Antibody Fv substitutions against ribosomal protein bS20

The target was small ribosomal subunit protein bS20 from Verrucomicrobiota: MANTKSAAKRSRQSLARAHQNRSVRTRLRTLQKRVHSTAKPDAEQIRSLISALDKAAKRGIIHRNAADRRKARLNAFIASGGRK

The starting Fv, with heavy chain (HC) and light chain (LC) each numbered sequentially, was: VH: DVQLQESGPSLVKPSQTLSLTCSVTGDSKTSGYWSWIRKFPGNRLEYMGYVNYNGYTYYNPSLKSRISITRDTSKNQYYLDLNSVTTEDTATYYCANGFLPYWGQGTLVTVSA VL: DIVLTQSPATLSVTPGNSVSLSCRASQSVSIFLHWYQQKSHESPRLLIKYRKTRASGIPSRFSGSGSGTDFTLSINSVETEDFGMYFCQQNNYYSATFGGGTKLEIK

In silico complex, binder last:
């Protein structure tokens, strides 16, 4: 009757990871809204979003290729002055 | 496709202002910024600056006090003004559009007395 | 501002051999590093965009890698049409600069 303790531990770890992932996605959404709602976002706002994308990719919350595509789209958006 | 054509004088005297025009034709659904780049004798490239869709500009710090890049959207034209030129400004000047830039063919400008 | 340092300044190679060209940025440019080729009497031609993505029509012998501050352009089995100048360029949001270039010449 081994290991009900190990199963409970794995369940707690899975729930904590899911909560952390949801929190990261919420922060990404918040940062992206700020940048897109600003006519000329400053360097700090841009760096915060880029850092959050990189951290999310490192943690596996988004795929690295998805993070790269979002950075490229952000770069094009800002340089164009918001034109898509 | 987008086509870019530089036009302006090929010879400018020192201390004068170098003024070039970039005329853009074809599909205008390119990226929203317009750039000037120059190639010196000896093949070194310098990114001079750009103007974007909202009229914001970036100028290379080495040129910041001398350079102006402007646009006239009604004529689909973009302009470079470089003040107080010296012989060191002799170069081939290119206009370009977008992040994945389409380049003009280039125009050689010589600065000589 | 961001300085891009390309090395070597000149690279001599026998056709058929492979080479790597280096571009180092004075501060991180993330993925916003692009590679251009310029042959004599031609406008620059985009080779690689966003550190690793080949532009349309570029042969597969060209590849790019790196991120942040250290970037590499690799040319496998150099062909005679590959000789010329190679430039890296960054466009980190509000700024843009070129590196000093690497001349690829026949050995």
């Amino acid at each position: 009757m081994a290991n009900t303790k190990s199963a409970a531990k794995r369940s707690r770890q899975s729930l904590a990871r899911a909560h952390q992932n949801r929190s990261v996605r919420t922060r990404l959404r918040t940062l992206q809204k700020r940048v897109h709602s600003t006519a000329k976002p400053d360097a700090e706002q841009i760096r915060s979003l880029i850092s959050a994308l990189d951290k999310a990719a490192k943690r596996g919350i988004i795929h690295r290729n998805a993070a790269d595509r979002r950075k490229a789209r952000l770069n094009a958006f800002i340089a164009s002055g918001g034109r898509k | 496709d987008v086509q870019l054509q530089e036009s302006g004088p090929s010879l400018v005297k020192p201390s004068q202002t170098l003024s070039l025009t970039c005329s853009v034709t074809g599909d205008s659904k390119t990226s929203g910024y317009w750039s000037w780049i120059r190639k010196f004798p000896g093949n070194r490239l310098e990114y001079m600056g750009y103007v974007n869709y909202n009229g914001y500009t970036y100028y290379n710090p080495s040129l910041k006090s001398r350079i102006s890049i402007t646009r006239d959207t009604s004529k689909n034209q973009y302009y470079l003004d470089l003040n107080s030129v010296t012989t060191e400004d002799t170069a081939t000047y290119y206009c370009a559009n977008g992040f994945l830039p389409y380049w003009g063919q280039g125009t050689l400008v010589t600065v000589s007395a | 501002d961001i300085v891009l340092t390309q090395s070597p300044a000149t690279l001599s190679v026998t056709p058929g051999n492979s080479v790597s060209l280096s571009c180092r940025a004075s501060q991180s440019v993330s993925i916003f590093l692009h590679w251009y080729q310029q042959k004599s009497h031609e406008s620059p031609r985009l080779l690689i965009k966003y550190r690793k993505t080949r532009a349309s029509g570029i042969p597969s012998r060209f590849s790019g890698s790196g991120s942040g501050t250290d970037f590499t352009l690799s040319i496998n089995s150099v062909e005679t049409e590959d000789f010329g100048m190679y430039f890296c360029q960054q466009n980190n949001y509000y700024s843009a600069t070129f590196g000093g270039g690497t001349k690829l010449e026949i050995k």

All structures and binding outcomes here are computed predictions, with no affinity measurements behind them.

LC R51W, in CDR-L2, gave a poorer predicted binder than the starting Fv, which remained the working design. LC Arg51 had formed a salt bridge with target Asp68 while lying near the like charge of target Arg64. The mutant could not be placed reliably on the target. Tryptophan cannot pair with a carboxylate as arginine does, so the salt bridge was probably worth more than any relief from repulsion.

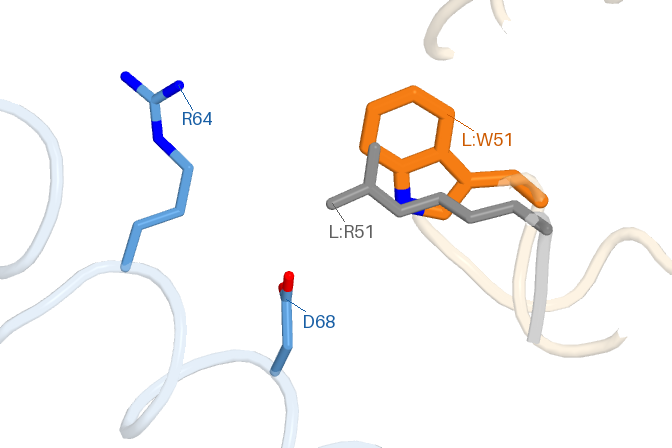
LC R51W beside target Arg64 and Asp68, with the old side chain gray, the new one orange and target residues blue. In every panel, a dashed line is a polar contact in that particular model; the text counts only contacts that most of the models share.

The CDR-L1 mutant LC F32D was predicted to bind worse than the working design. LC Phe32 had rested against Lys71 and Asn75 on a target helix, and with aspartate the binding geometry became uncertain. A carboxylate might seem a natural partner for lysine, but the ring may have been using the lysine's hydrocarbon stem, which a short, charged side chain would cover poorly.

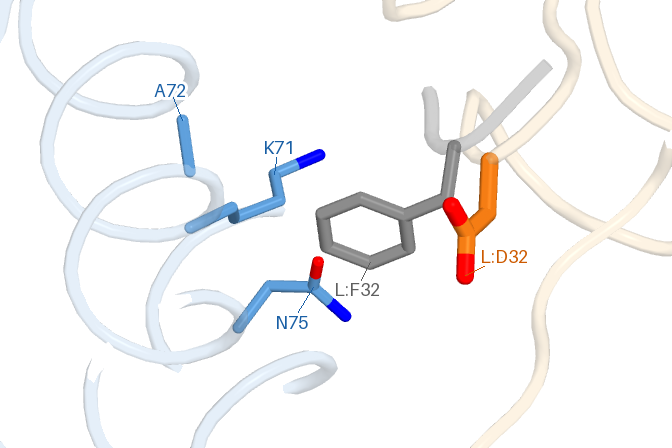
LC F32D laid onto the earlier pose, with target Lys71, Ala72 and Asn75.

LC F32E was inferior by the score and likewise yielded no dependable complex. Glutamate reaches farther than aspartate, yet it too failed to replace the ring against target Lys71 and Asn75. This suggested that the site needed nonpolar surface more than a countercharge.

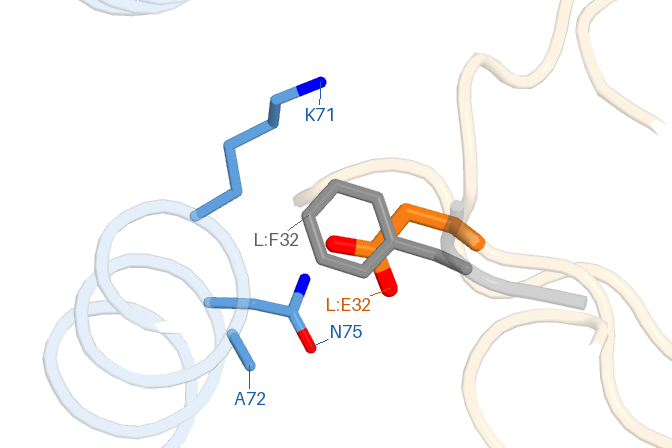
LC F32E laid onto the earlier pose, with target Lys71, Ala72 and Asn75.

With LC S30Y, also in CDR-L1, the Fv was a poorer predicted binder. LC Ser30 had only grazed target Lys71, so there was little direct contact to lose, but the mutant's placement was unresolved. A large aromatic ring may have been too bulky for this spot.

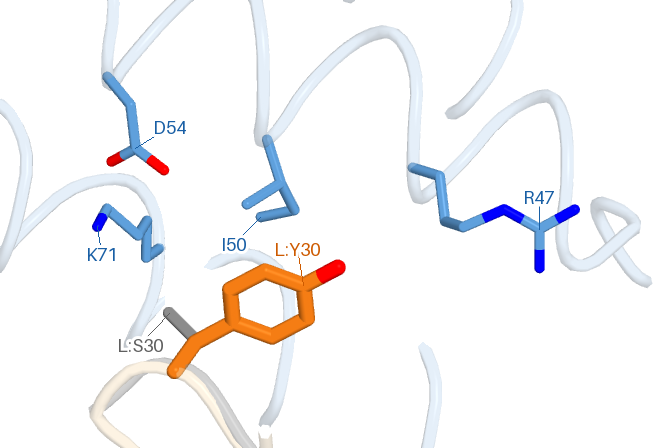
LC S30Y laid onto the earlier pose, with target Arg47, Ile50, Asp54 and Lys71.

LC F32Y was predicted to bind worse. The substitution kept the ring that had lain against target Lys71 and Asn75 and added only a hydroxyl, yet the model settled on no trustworthy arrangement. Together with the acidic mutants, this hinted that polar groups were unwelcome at LC position 32.

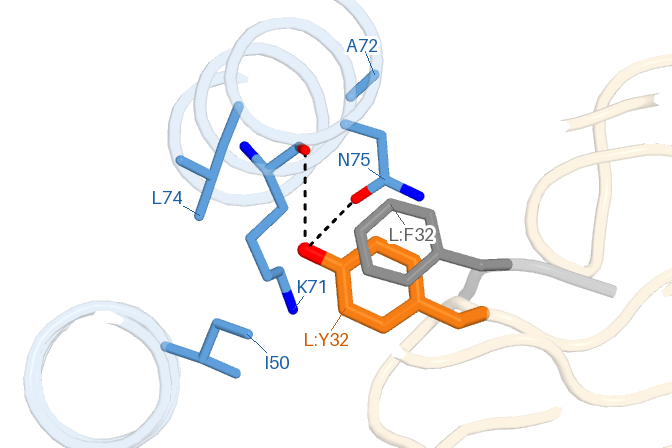
LC F32Y with target Ile50, Lys71, Ala72, Leu74 and Asn75.

In CDR-H2, HC Y53W was inferior to the working design by the score. HC Tyr53 had packed against Arg83, in the loop at the target's C terminus. Tryptophan often stacks well on arginine, but this mutant had no reliable docking geometry. The larger ring may have fitted badly, although the contacts did not establish a cause.

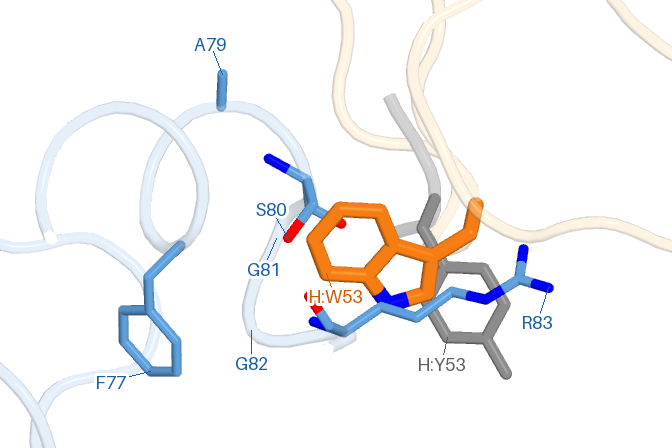
HC Y53W laid onto the earlier pose, with target Phe77 and Ala79 through Arg83.

The CDR-L1 substitution LC I31K produced a poorer predicted binder. LC Ile31 had leaned on target Asp68, and although lysine could in principle pair with that acid, no credible complex emerged. Losing the branched hydrophobic side chain, or adding positive charge near target Lys71, might have been responsible.

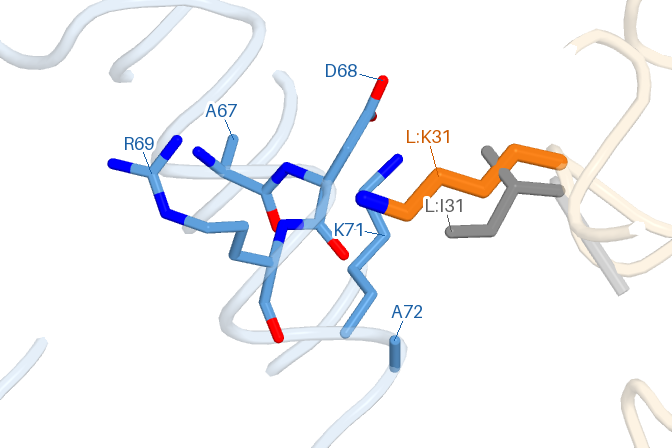
LC I31K laid onto the earlier pose, with target Asp68, Lys71 and neighboring residues.

A mutant combining HC F99D, LC N91D and LC Y93K was predicted to bind worse, and its position on the target was uncertain. HC Phe99 in CDR-H3 had covered target Asn75, Ala76 and Ala79. In CDR-L3, LC Asn91 had hydrogen-bonded to target Asn75, and LC Tyr93 had packed against Ile46, Ile50, Leu74, Asn75 and Ile78. Placing charges on this uncharged, largely hydrophobic surface was plausibly costly, but no single substitution could be blamed.

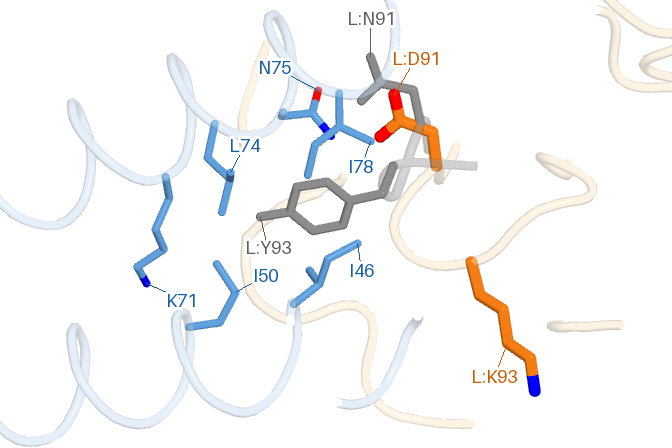
LC Y93K and N91D laid onto the earlier pose, with target Ile46, Ile50, Lys71, Leu74, Asn75 and Ile78.

HC S28Q, HC F99W and LC F32R together were inferior by the score, so the starting Fv was still the working design. HC Ser28 in CDR-H1 had made a backbone hydrogen bond with target Arg83, and both phenylalanines had flanked target Asn75. The mutant could not be modelled with confidence. Arginine next to target Lys71 fitted the pattern of polar replacements faring badly at LC position 32, though the other substitutions may have mattered as much.

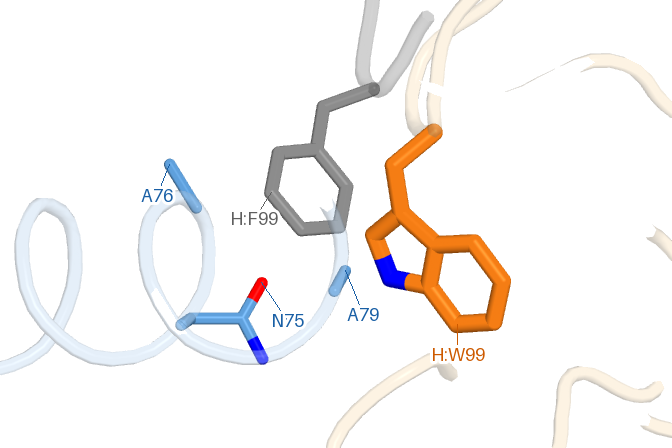
HC F99W laid onto the earlier pose, with target Asn75, Ala76 and Ala79.

HC L100G, in CDR-H3, was a far better predicted binder and became the working design. Neither leucine nor glycine kept up any contact with the target, but the interface shifted elsewhere. LC Ile31 gained packing against target Lys71, LC Phe32 reached Ile50, and LC Tyr50 formed a hydrogen bond with Asn75. Meanwhile, HC Phe99 left target Asn75 and Ala76, and LC Tyr93 left Leu74. The effect was presumably indirect, with the small, flexible glycine letting CDR-H3 relax and the LC seat more closely on the helices.

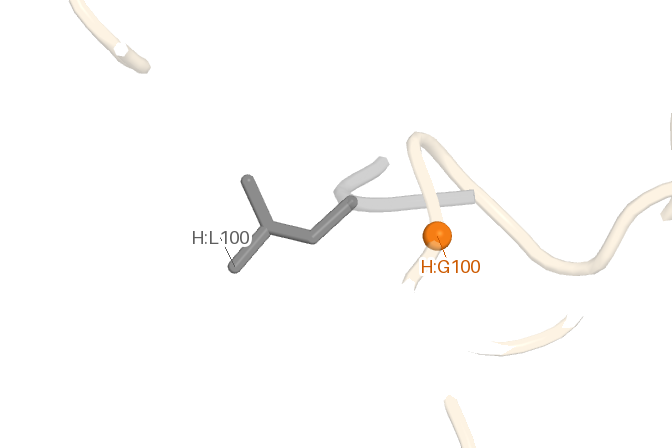
HC L100G, with no target residue close enough to be drawn.

The combination of LC S30D, I31S and N91Y was predicted to bind far worse than the new working design. LC Ser30 had brushed target Ile50 and Lys71, LC Ile31 had packed against Asp68 and Lys71, and LC Asn91 had hydrogen-bonded to Asn75. No well-defined complex remained. Serine offers less packing surface, tyrosine lacks the amide, and aspartate might repel target Asp54, but these possible costs could not be separated.

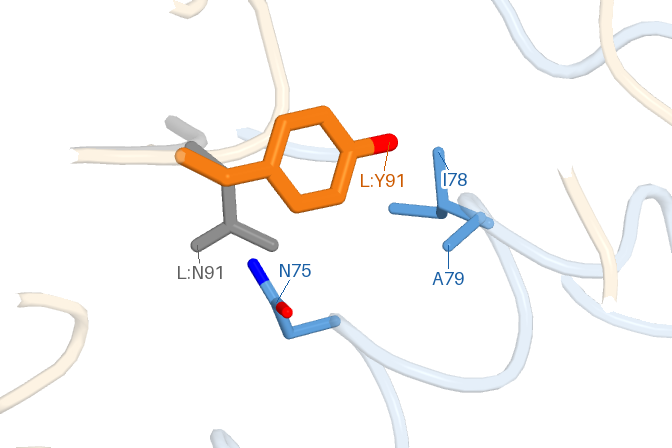
LC N91Y with target Asn75, Ile78 and Ala79.

LC S30N was superior by the score and was carried forward. Where serine had made only glancing contact with target Ile50 and Lys71, asparagine hydrogen-bonded to Asp54 and Lys71 and packed against the lysine. A neutral amide can both donate and accept hydrogen bonds, which probably suited a site between an acid and a base. Tyrosine and aspartate, tried here earlier, lacked that pairing of compact size and dual chemistry.

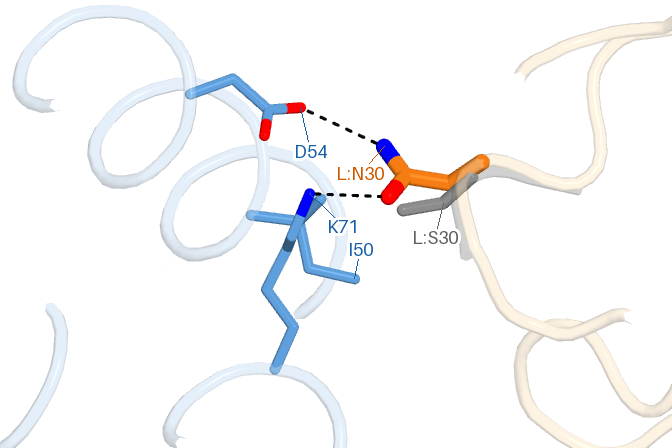
LC S30N with target Ile50, Asp54 and Lys71.

Adding HC Y33R, HC Y50W and LC Y93L gave a better predicted binder, and the working design took all three. HC Arg33 in CDR-H1 packed against target Ala79 as tyrosine had. HC Tyr50 in CDR-H2 had skimmed Ala79, whereas tryptophan made no lasting contact. LC Tyr93 had by then come to rest on target Ile46 and Arg47, and leucine kept those partners. HC Asn52 lost its packing on target Ser80, and HC Tyr53 lost a backbone hydrogen bond to it. The contacts did not explain the gain, and this mutant alone could not apportion it.

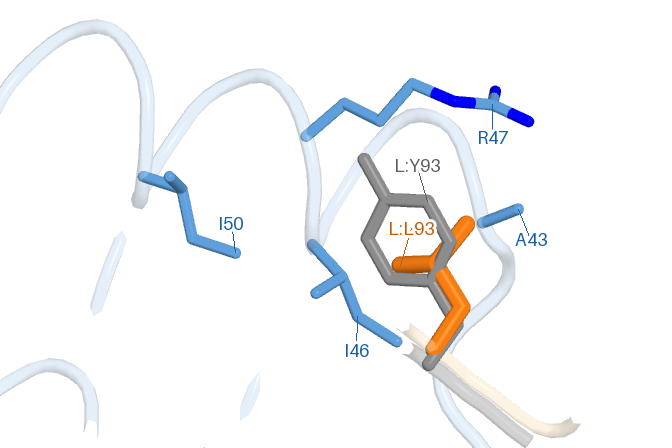
LC Y93L with target Ala43, Ile46, Arg47 and Ile50.

HC S31N, in CDR-H1, was predicted to bind about as well as the working design and was not kept. Serine had lightly touched target Ser80 and Arg83, and asparagine made a hydrogen bond to Arg83. A bond to a flexible terminal residue may have done little more than replace one to water.

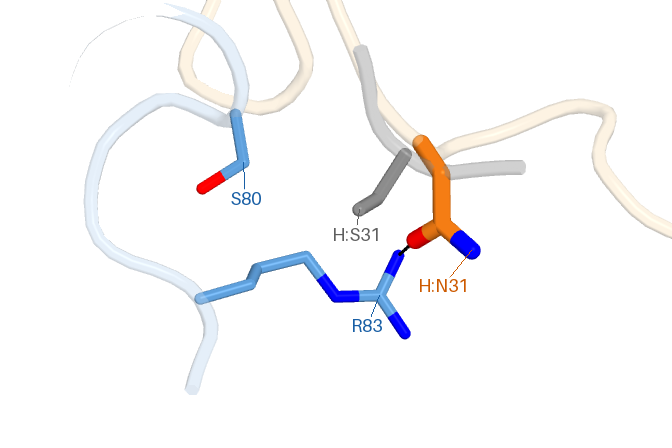
HC S31N with target Ser80 and Arg83.

The CDR-L3 mutant LC Y94N was a poorer predicted binder. LC Tyr94 had packed against target Lys40, Ile46 and Ile78 and hydrogen-bonded to the backbone of Pro41, while asparagine only just reached Ile78. HC Tyr56 also lost contact with target Ala39, and LC Arg51 came near the like charge of Arg64. Asparagine was apparently too short and polar to span the hydrophobic patch and the adjoining loop, so tyrosine stayed.

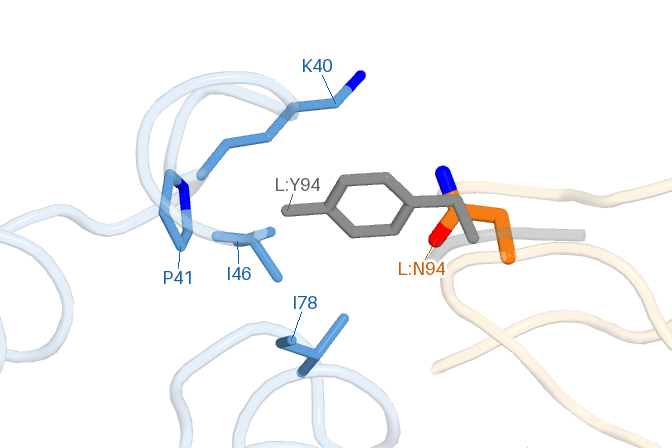
LC Y94N with target Lys40, Pro41, Ile46 and Ile78.

The reversion LC L93Y was predicted to bind worse, and leucine was retained. Both side chains packed against target Ile46 and Arg47, so the contact partners did not account for the difference. Leucine may simply have fitted the helix surface more snugly. This mutant isolated a benefit of LC Leu93 in this background, leaving the contributions of HC Arg33 and Trp50 unknown.

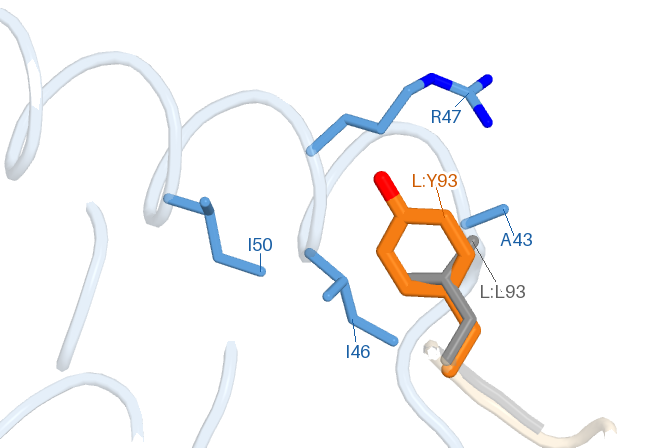
LC L93Y with target Ala43, Ile46, Arg47 and Ile50.

The best design overall carried HC Y33R, Y50W and L100G with LC S30N and Y93L. It had a confidently modelled interface and was a far better predicted binder than the starting Fv: VH: DVQLQESGPSLVKPSQTLSLTCSVTGDSKTSGRWSWIRKFPGNRLEYMGWVNYNGYTYYNPSLKSRISITRDTSKNQYYLDLNSVTTEDTATYYCANGFGPYWGQGTLVTVSA VL: DIVLTQSPATLSVTPGNSVSLSCRASQSVNIFLHWYQQKSHESPRLLIKYRKTRASGIPSRFSGSGSGTDFTLSINSVETEDFGMYFCQQNNLYSATFGGGTKLEIK

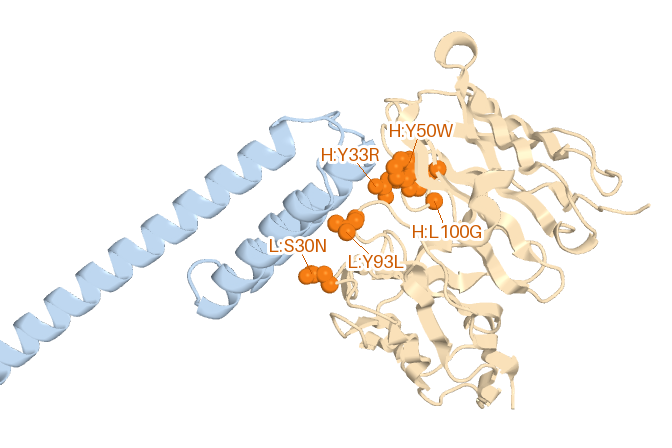
The final complex, with the target pale blue, the binder pale orange and side chains that differ from the start as orange spheres.

The predictions favored an interface carried largely by the LC on the target's helices. They preferred a compact, neutral amide at LC 30 between target Asp54 and Lys71, with nonpolar isoleucine and phenylalanine at LC 31 and 32 against Lys71. LC Arg51 and Lys52 supplied positive partners for target Asp68, and LC Tyr50 and Asn91 hydrogen-bonded to Asn75. The patch around target Ile46 suited leucine at LC 93 and a long, hydroxyl-bearing ring at LC 94 that also reached the Pro41 backbone. On the HC, Tyr53, Asn54 and Tyr56 held target Arg83, Gly81 and the Ala39–Lys40 loop, respectively, and glycine was strongly preferred to leucine at position 100 despite making no steady contact.

The predictions disfavored polar or charged replacements at LC 31 and 32, large rings at LC 30 and 51, tryptophan at HC 53, and shortening LC Tyr94 to asparagine. Placing an opposite charge beside a charged target residue did not pay when it meant giving up nonpolar packing.